Mutating a nanobody against an Arenibacter response regulator

The target was a response regulator from Arenibacter, possibly a single domain of the full protein. The nanobody's site on it covered two helical stretches and nearby loop residues, with a hydrophobic middle and a polar rim. Nothing here was measured: the complexes were predicted, and each effect on binding was judged by scoring the modelled interface.

Target sequence: MIPLVYIIDDDLVSQFATQYRLKQAIGECSLVSFDSAKEGLKGFIDQLTDGKKLPDILFLDLEMPNMDGWEFLKEFRNIHNNNIPTEIYVLSAFANAEDRKKVKNHPMVKGYFNKPLTLVDAKKIVINKQKVKLSSD

Starting nanobody, numbered sequentially along the chain rather than by an antibody scheme: QVQLQESGGGLVQSGGSLRLSCAASRNINILFLIGWYRQAPGNQRELVASILSSGLTFYVDSVKGRFTISRDIAENTVYLQMNSLNPEDTAVYYCKGFILTDTGVLSYWGKGTQVTVSS

Backbone model:
Amino acid sequence: MIPLVYIIDDDLVSQFATQYRLKQAIGECSLVSFDSAKEGLKGFIDQLTDGKKLPDILFLDLEMPNMDGWEFLKEFRNIHNNNIPTEIYVLSAFANAEDRKKVKNHPMVKGYFNKPLTLVDAKKIVINKQKVKLSSD
Amino acid sequence: QVQLQESGGGLVQSGGSLRLSCAASRNINILFLIGWYRQAPGNQRELVASILSSGLTFYVDSVKGRFTISRDIAENTVYLQMNSLNPEDTAVYYCKGFILTDTGVLSYWGKGTQVTVSS
Repeated sequence: MIPLVYIIDDDLVSQFATQYRLKQAIGECSLVSFDSAKEGLKGFIDQLTDGKKLPDILFLDLEMPNMDGWEFLKEFRNIHNNNIPTEIYVLSAFANAEDRKKVKNHPMVKGYFNKPLTLVDAKKIVINKQKVKLSSD
Repeated sequence: QVQLQESGGGLVQSGGSLRLSCAASRNINILFLIGWYRQAPGNQRELVASILSSGLTFYVDSVKGRFTISRDIAENTVYLQMNSLNPEDTAVYYCKGFILTDTGVLSYWGKGTQVTVSS
């Protein structure tokens, strides 16, 4: 199965950097980028309600205009259930320990990485998904 | 099971307005999402607007600024206010409600209400 990945980030350069690293780490994957949290949420809801494939991985920037990443997580909690496979990772320019602690303690967030996504970090995500996939089989 | 009934359709001149209603048989708070869809003859049914239980709304580009989706929880009703109508808006309009379950999503269609916009 080809992994489906959502990237929610209002910065086009950041989107491309993330896409580039993921293609290096995963190879064959389906990448969908959204310029805003609201559009990312709509894209997810459309797949959910149409019974279509949901993303395996969702990368979320926290600082976005109008609807930020925290507001996205609040809305996502309202539509989440145990059958949803999506793992949310935060990509952020925030490097301080307090911000990382807040994100790591968030019940909806699987992991946190600094921008730009490195190949090492992208491979950690691939390895984690592979372990879960093999365990489920 | 949820039953949905649309009303408020009819014939209107281009540039006119209509307000559609979608009444639910049960408390609409069990529906995490309610959408309005439309189907012109020979076409696929397409989403027009939707509203989350949180109140967050979504619109397709062709209706942004002209249509407004809203809900009245006390009346168990979702509305679609349609302004600046044009002949391309002519269709049967359906509401669809979605319930999130532990294992997936259940959905229920209304029976539809005809909207006809004359030139």

In the starting model, the nanobody's F32 in CDR1 lay against target L48 and I79. In CDR2, L52 rested on target I45, S54 hydrogen bonded to target E75, and L56 leaned on that same glutamate. Binder T57 made a backbone hydrogen bond to target K38, and F58 spread across target K38, L41, K42 and I45. In CDR3, F98, L100 and V105 met target T49, I79 and L48 respectively, while T101 made a backbone hydrogen bond to target N81. Each round was built on the best design so far, called the baseline here, and compared with it.

Round 1 changed S to R at position 54, L to V at position 56 and T to E at position 101, and the result ranked far worse. The original residues had supplied both contacts with target E75 and the backbone bond to target N81. The variant could not be placed reliably, so its contacts were unknown. Arginine near a glutamate might seem attractive, but it is much longer than serine and may not have fitted, while valine has less reach than leucine. The loss could not be assigned to any one mutation.

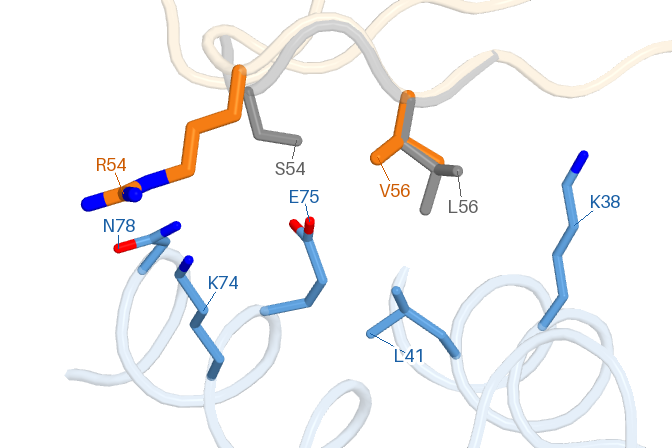
S to R at position 54 and L to V at position 56, laid onto the earlier pose near target K38, E75 and N78, with old side chains gray, new ones orange and target residues blue. Dashes in these pictures mark polar contacts in a single prediction; the text follows the consensus of the predictions, so the two can differ.

Round 2 tried L to W at position 56, which gave what was expected to be a far weaker binder. Leucine had sat against target E75, whereas the tryptophan version had no dependable binding mode. A large, rigid indole was probably hard to accommodate at this polar edge.

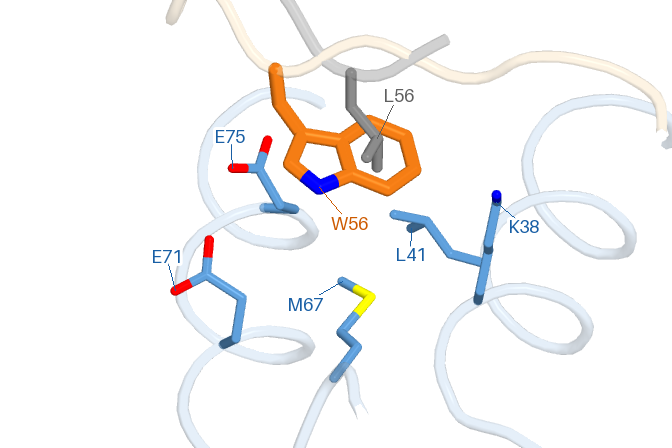
L to W at position 56, with target K38, L41, M67, E71 and E75.

Round 3 combined F to L at position 32, G to E at position 104 and V to L at position 105, and it fell far below the baseline. Binder F32 and V105 had shared target L48, F32 had also reached target I79, and G104 had only grazed target N81 and N83. No trustworthy complex emerged afterwards. Reshaping two hydrophobic contacts could have spoiled the fit, as could replacing a flexible glycine with a charged residue.

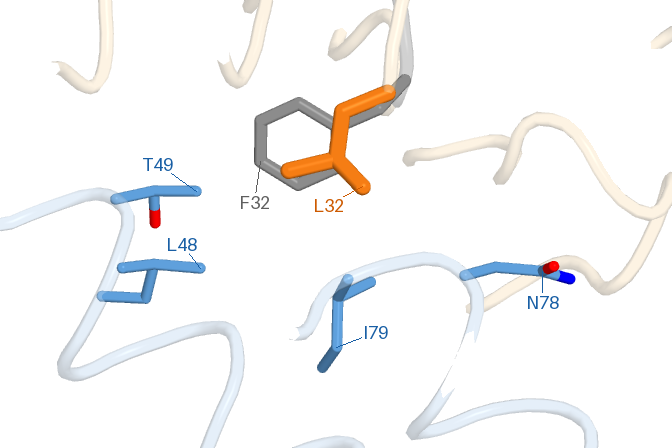
F to L at position 32, with target L48, T49, N78 and I79.

In round 4, L to M at position 56 ranked worse. The leucine's contact with target E75 again gave way to an uncertain placement, although the drop was smaller than with tryptophan. Methionine is close to leucine in size but unbranched and more flexible, which suggested that shape mattered here as well as hydrophobicity.

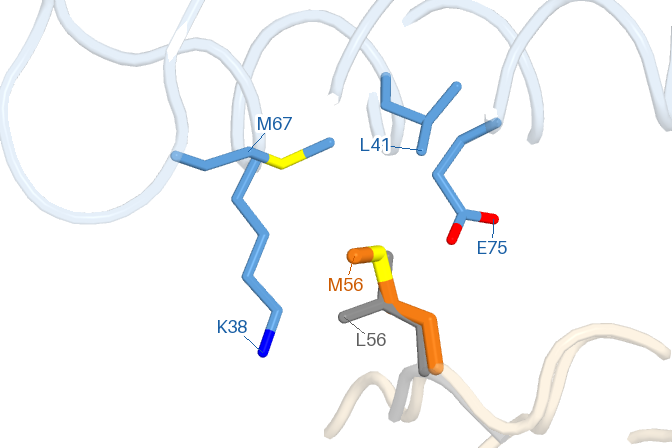
L to M at position 56, with target K38, L41, M67 and E75.

Round 5 changed L to V at position 52, and predicted binding became much weaker. Leucine had touched target I45 in the hydrophobic middle of the site, and with valine the model found no convincing arrangement. Valine is one carbon smaller and branches closer to the backbone, so it may have fallen short of the isoleucine.

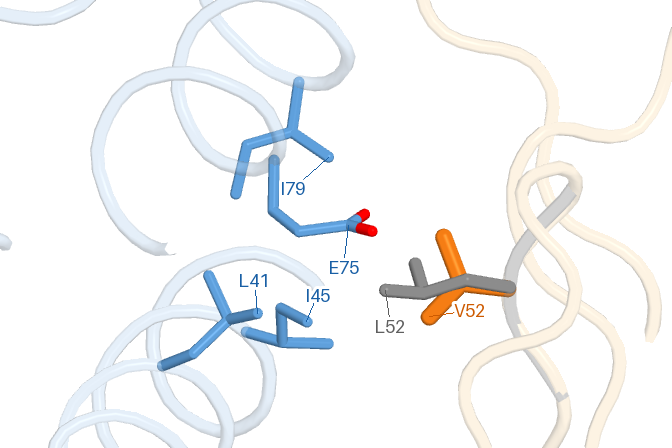
L to V at position 52, laid onto the earlier pose beside target L41, I45, E75 and I79.

Round 6 made the mutation F to E at position 58, which ranked worse. The ring had covered target K38, L41, K42 and I45, and the glutamate variant had no reliable position. Two nearby lysines might suggest a salt bridge, but lysine also offers a long hydrocarbon stem. Those stems, with the leucine and isoleucine, probably formed a surface better suited to a ring.

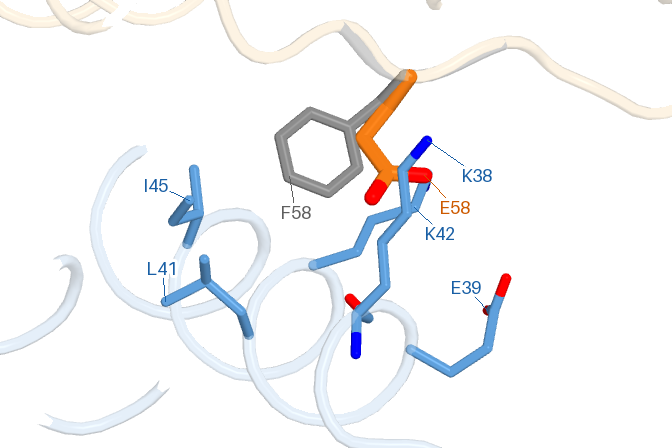
F to E at position 58, laid onto the earlier pose beside target K38, E39, L41, K42 and I45.

With F to S at position 58 in round 7, the design was expected to bind far more weakly. The ring's broad contact with the target helix was replaced by nothing that could be modelled with confidence. Serine presumably offered too little nonpolar surface, and it lacked even a charge to complement the lysines.

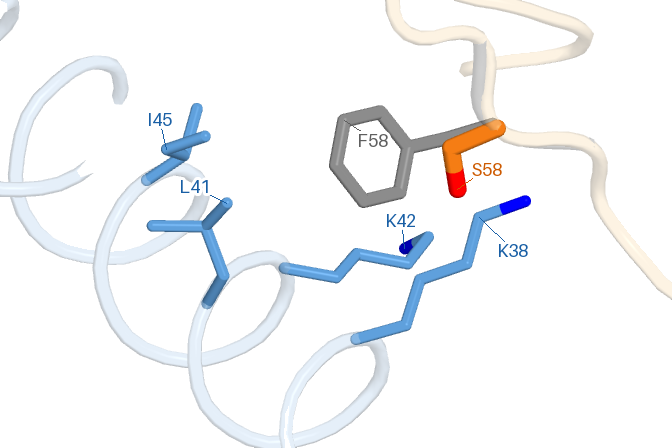
F to S at position 58, laid onto the earlier pose beside target K38, L41, K42 and I45.

Round 8 brought together S to V at position 54, F to E at position 58 and V to S at position 105, and ranked far worse. It removed the hydroxyl next to target E75, the ring on the target helix and the nonpolar side chain on target L48, leaving the docking uncertain. The glutamate had already hurt alone, and the other two mutations may have added to the damage. The starting design remained the baseline.

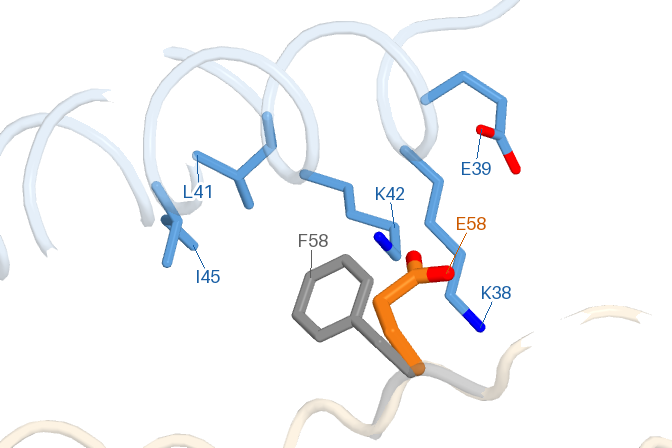
F to E at position 58, overlaid on the earlier pose with target K38, E39, L41, K42 and I45.

Round 9 changed L to P at position 106, and this design ranked far better and became the baseline. Neither residue at this CDR3 position touched the target consistently, so direct contacts did not explain the gain. Proline restricts the backbone, and one possibility was that it held the loop, including neighbouring V105, in a shape suited to the site.

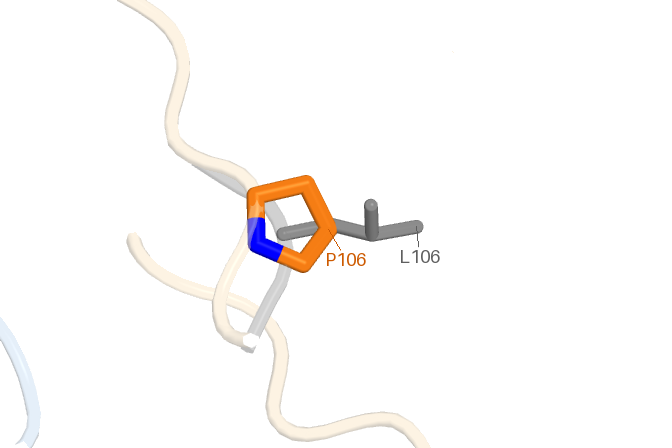
L to P at position 106, with no target residue near enough to be drawn.

Round 10 introduced F to D at position 58, L to Q at position 100 and T to L at position 101, giving a much weaker predicted binder. In the baseline, F58 had lain on target K38, K42 and I45, L100 had met target I79 and N81, and T101 had kept its backbone bond to target N81. The variant had no well-defined fit. Turning two hydrophobic contacts polar was a plausible cause, though the three effects were not separated.

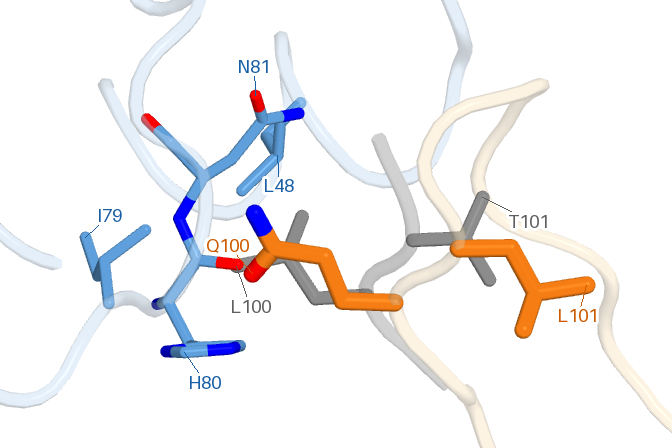
L to Q at position 100 and T to L at position 101, laid onto the earlier pose near target L48, I79, H80 and N81.

In round 11, D to S at position 102 was expected to strengthen binding, and it was carried forward with P106. Both aspartate and serine made a backbone hydrogen bond to target N83, so no new contact accounted for the improvement. A small, neutral side chain may simply have been easier to hold beside the target loop than a carboxylate.

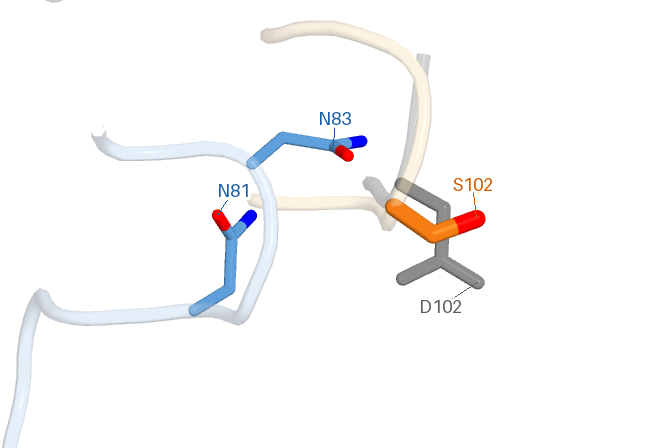
D to S at position 102, with target N81 and N83.

Round 12 tested F to K at position 58, and the ranking was far worse. Phenylalanine had spanned target K38, L41, K42 and I45, while lysine left the complex unresolved. Charge repulsion may have contributed, but acidic and neutral replacements had also lost, so the missing ring was the likelier common cause.

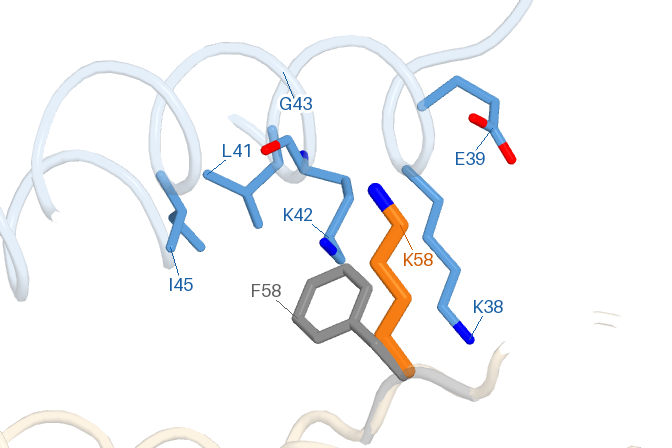
F to K at position 58, laid onto the earlier pose near target K38, L41, K42 and I45.

Round 13 changed S to N at position 53, which left the ranking essentially unchanged. Neither side chain made a lasting contact with the target, consistent with a CDR2 position that tolerated either small polar residue. The baseline kept its serine.

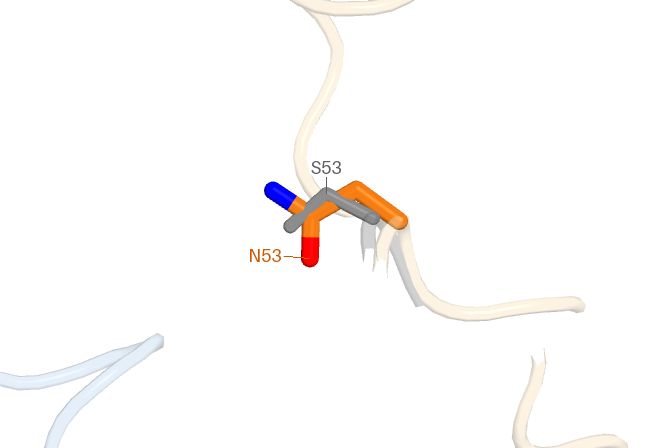
S to N at position 53, with no target residue close enough to show.

Round 14 combined S to N at position 53, T to A at position 57 and I to R at position 99, and it ranked better, so all three entered the baseline. Positions 53 and 99 had no stable target contact before or after. Alanine retained the backbone hydrogen bond to target K38, which did not need threonine's side chain. Since N53 alone had made little difference, the gain may have involved the other mutations or the combination, but the contacts did not show how.

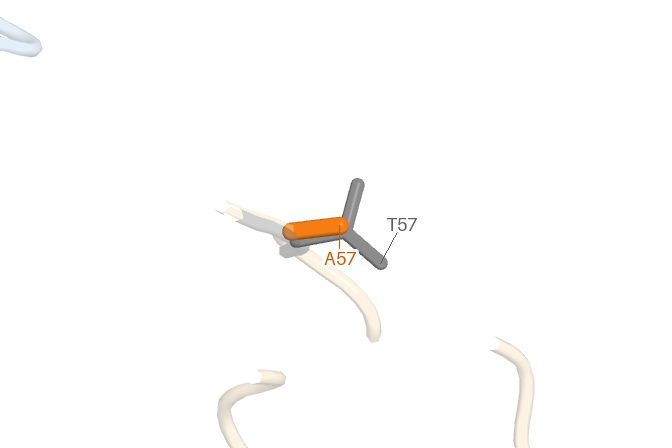
T to A at position 57, with no target residue within drawing range.

Round 15 changed F to D at position 32, and the variant was expected to be a far weaker binder. Where phenylalanine had bridged target L48 and I79, aspartate only brushed target N78. Binder L33 picked up a contact with target T49, which did not make up the difference. A short, charged side chain was probably a poor cover for two hydrophobic residues.

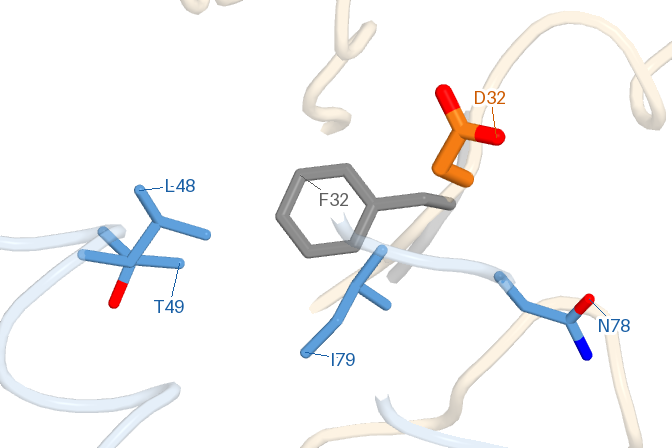
F to D at position 32, with target L48, T49, N78 and I79.

Round 16 made L to G at position 52, F to S at position 58 and V to Q at position 105, and ranked far worse. The old residues had covered much of the patch around target I45 and L48. The modelled nanobody now sat elsewhere, with only glancing contacts from G52 to target F16, S58 to target L12, and Q105 to target V13, A17 and P116. Losing so much nonpolar surface at once probably left too little to hold it at the original site.

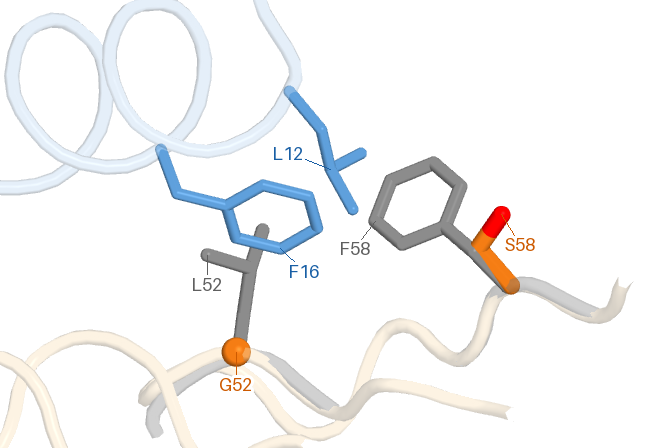
F to S at position 58 and L to G at position 52, with the old binder laid onto the new pose near target L12 and F16.

The best design overall came from round 14. It carried N53, A57, R99, S102 and P106, ranked far better than the start and had a confidently predicted interface.

Final nanobody: QVQLQESGGGLVQSGGSLRLSCAASRNINILFLIGWYRQAPGNQRELVASILNSGLAFYVDSVKGRFTISRDIAENTVYLQMNSLNPEDTAVYYCKGFRLTSTGVPSYWGKGTQVTVSS

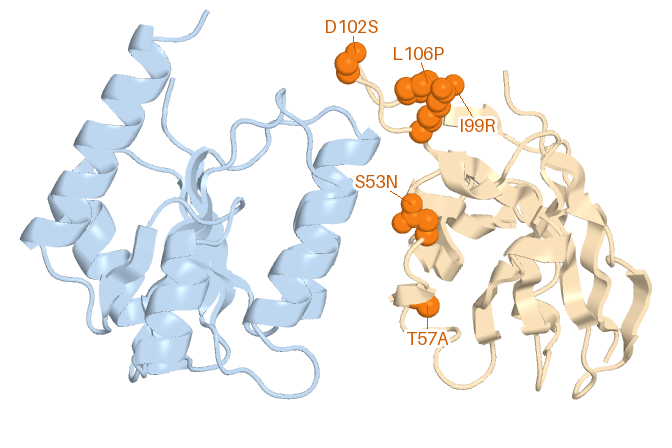
The whole final complex, with the target pale blue, the binder pale orange and the side chains that differ from the start as orange spheres.

Taken together, the predictions favored a binder that kept close hydrophobic cover over the middle of the site. That meant aromatic F32 on target L48 and I79, aromatic F58 across target K38, L41, K42 and I45, and leucines at position 52, on target I45, and position 56, on target M67 and E75. Binder L33, F98, L100 and V105 completed the packing, although none was tested alone. Around the rim, the final model had S54 hydrogen bonded to target E75, and backbone bonds from positions 57, 101 and 102 to target K38, N81 and N83. The predicted gains came outside the hydrophobic core, from proline at 106, serine at 102 and the N53, A57 and R99 set. The changes to avoid, by these predictions, were charged or small polar residues at 58, aspartate at 32, a shorter side chain at 52, and a bulkier or more flexible one at 56.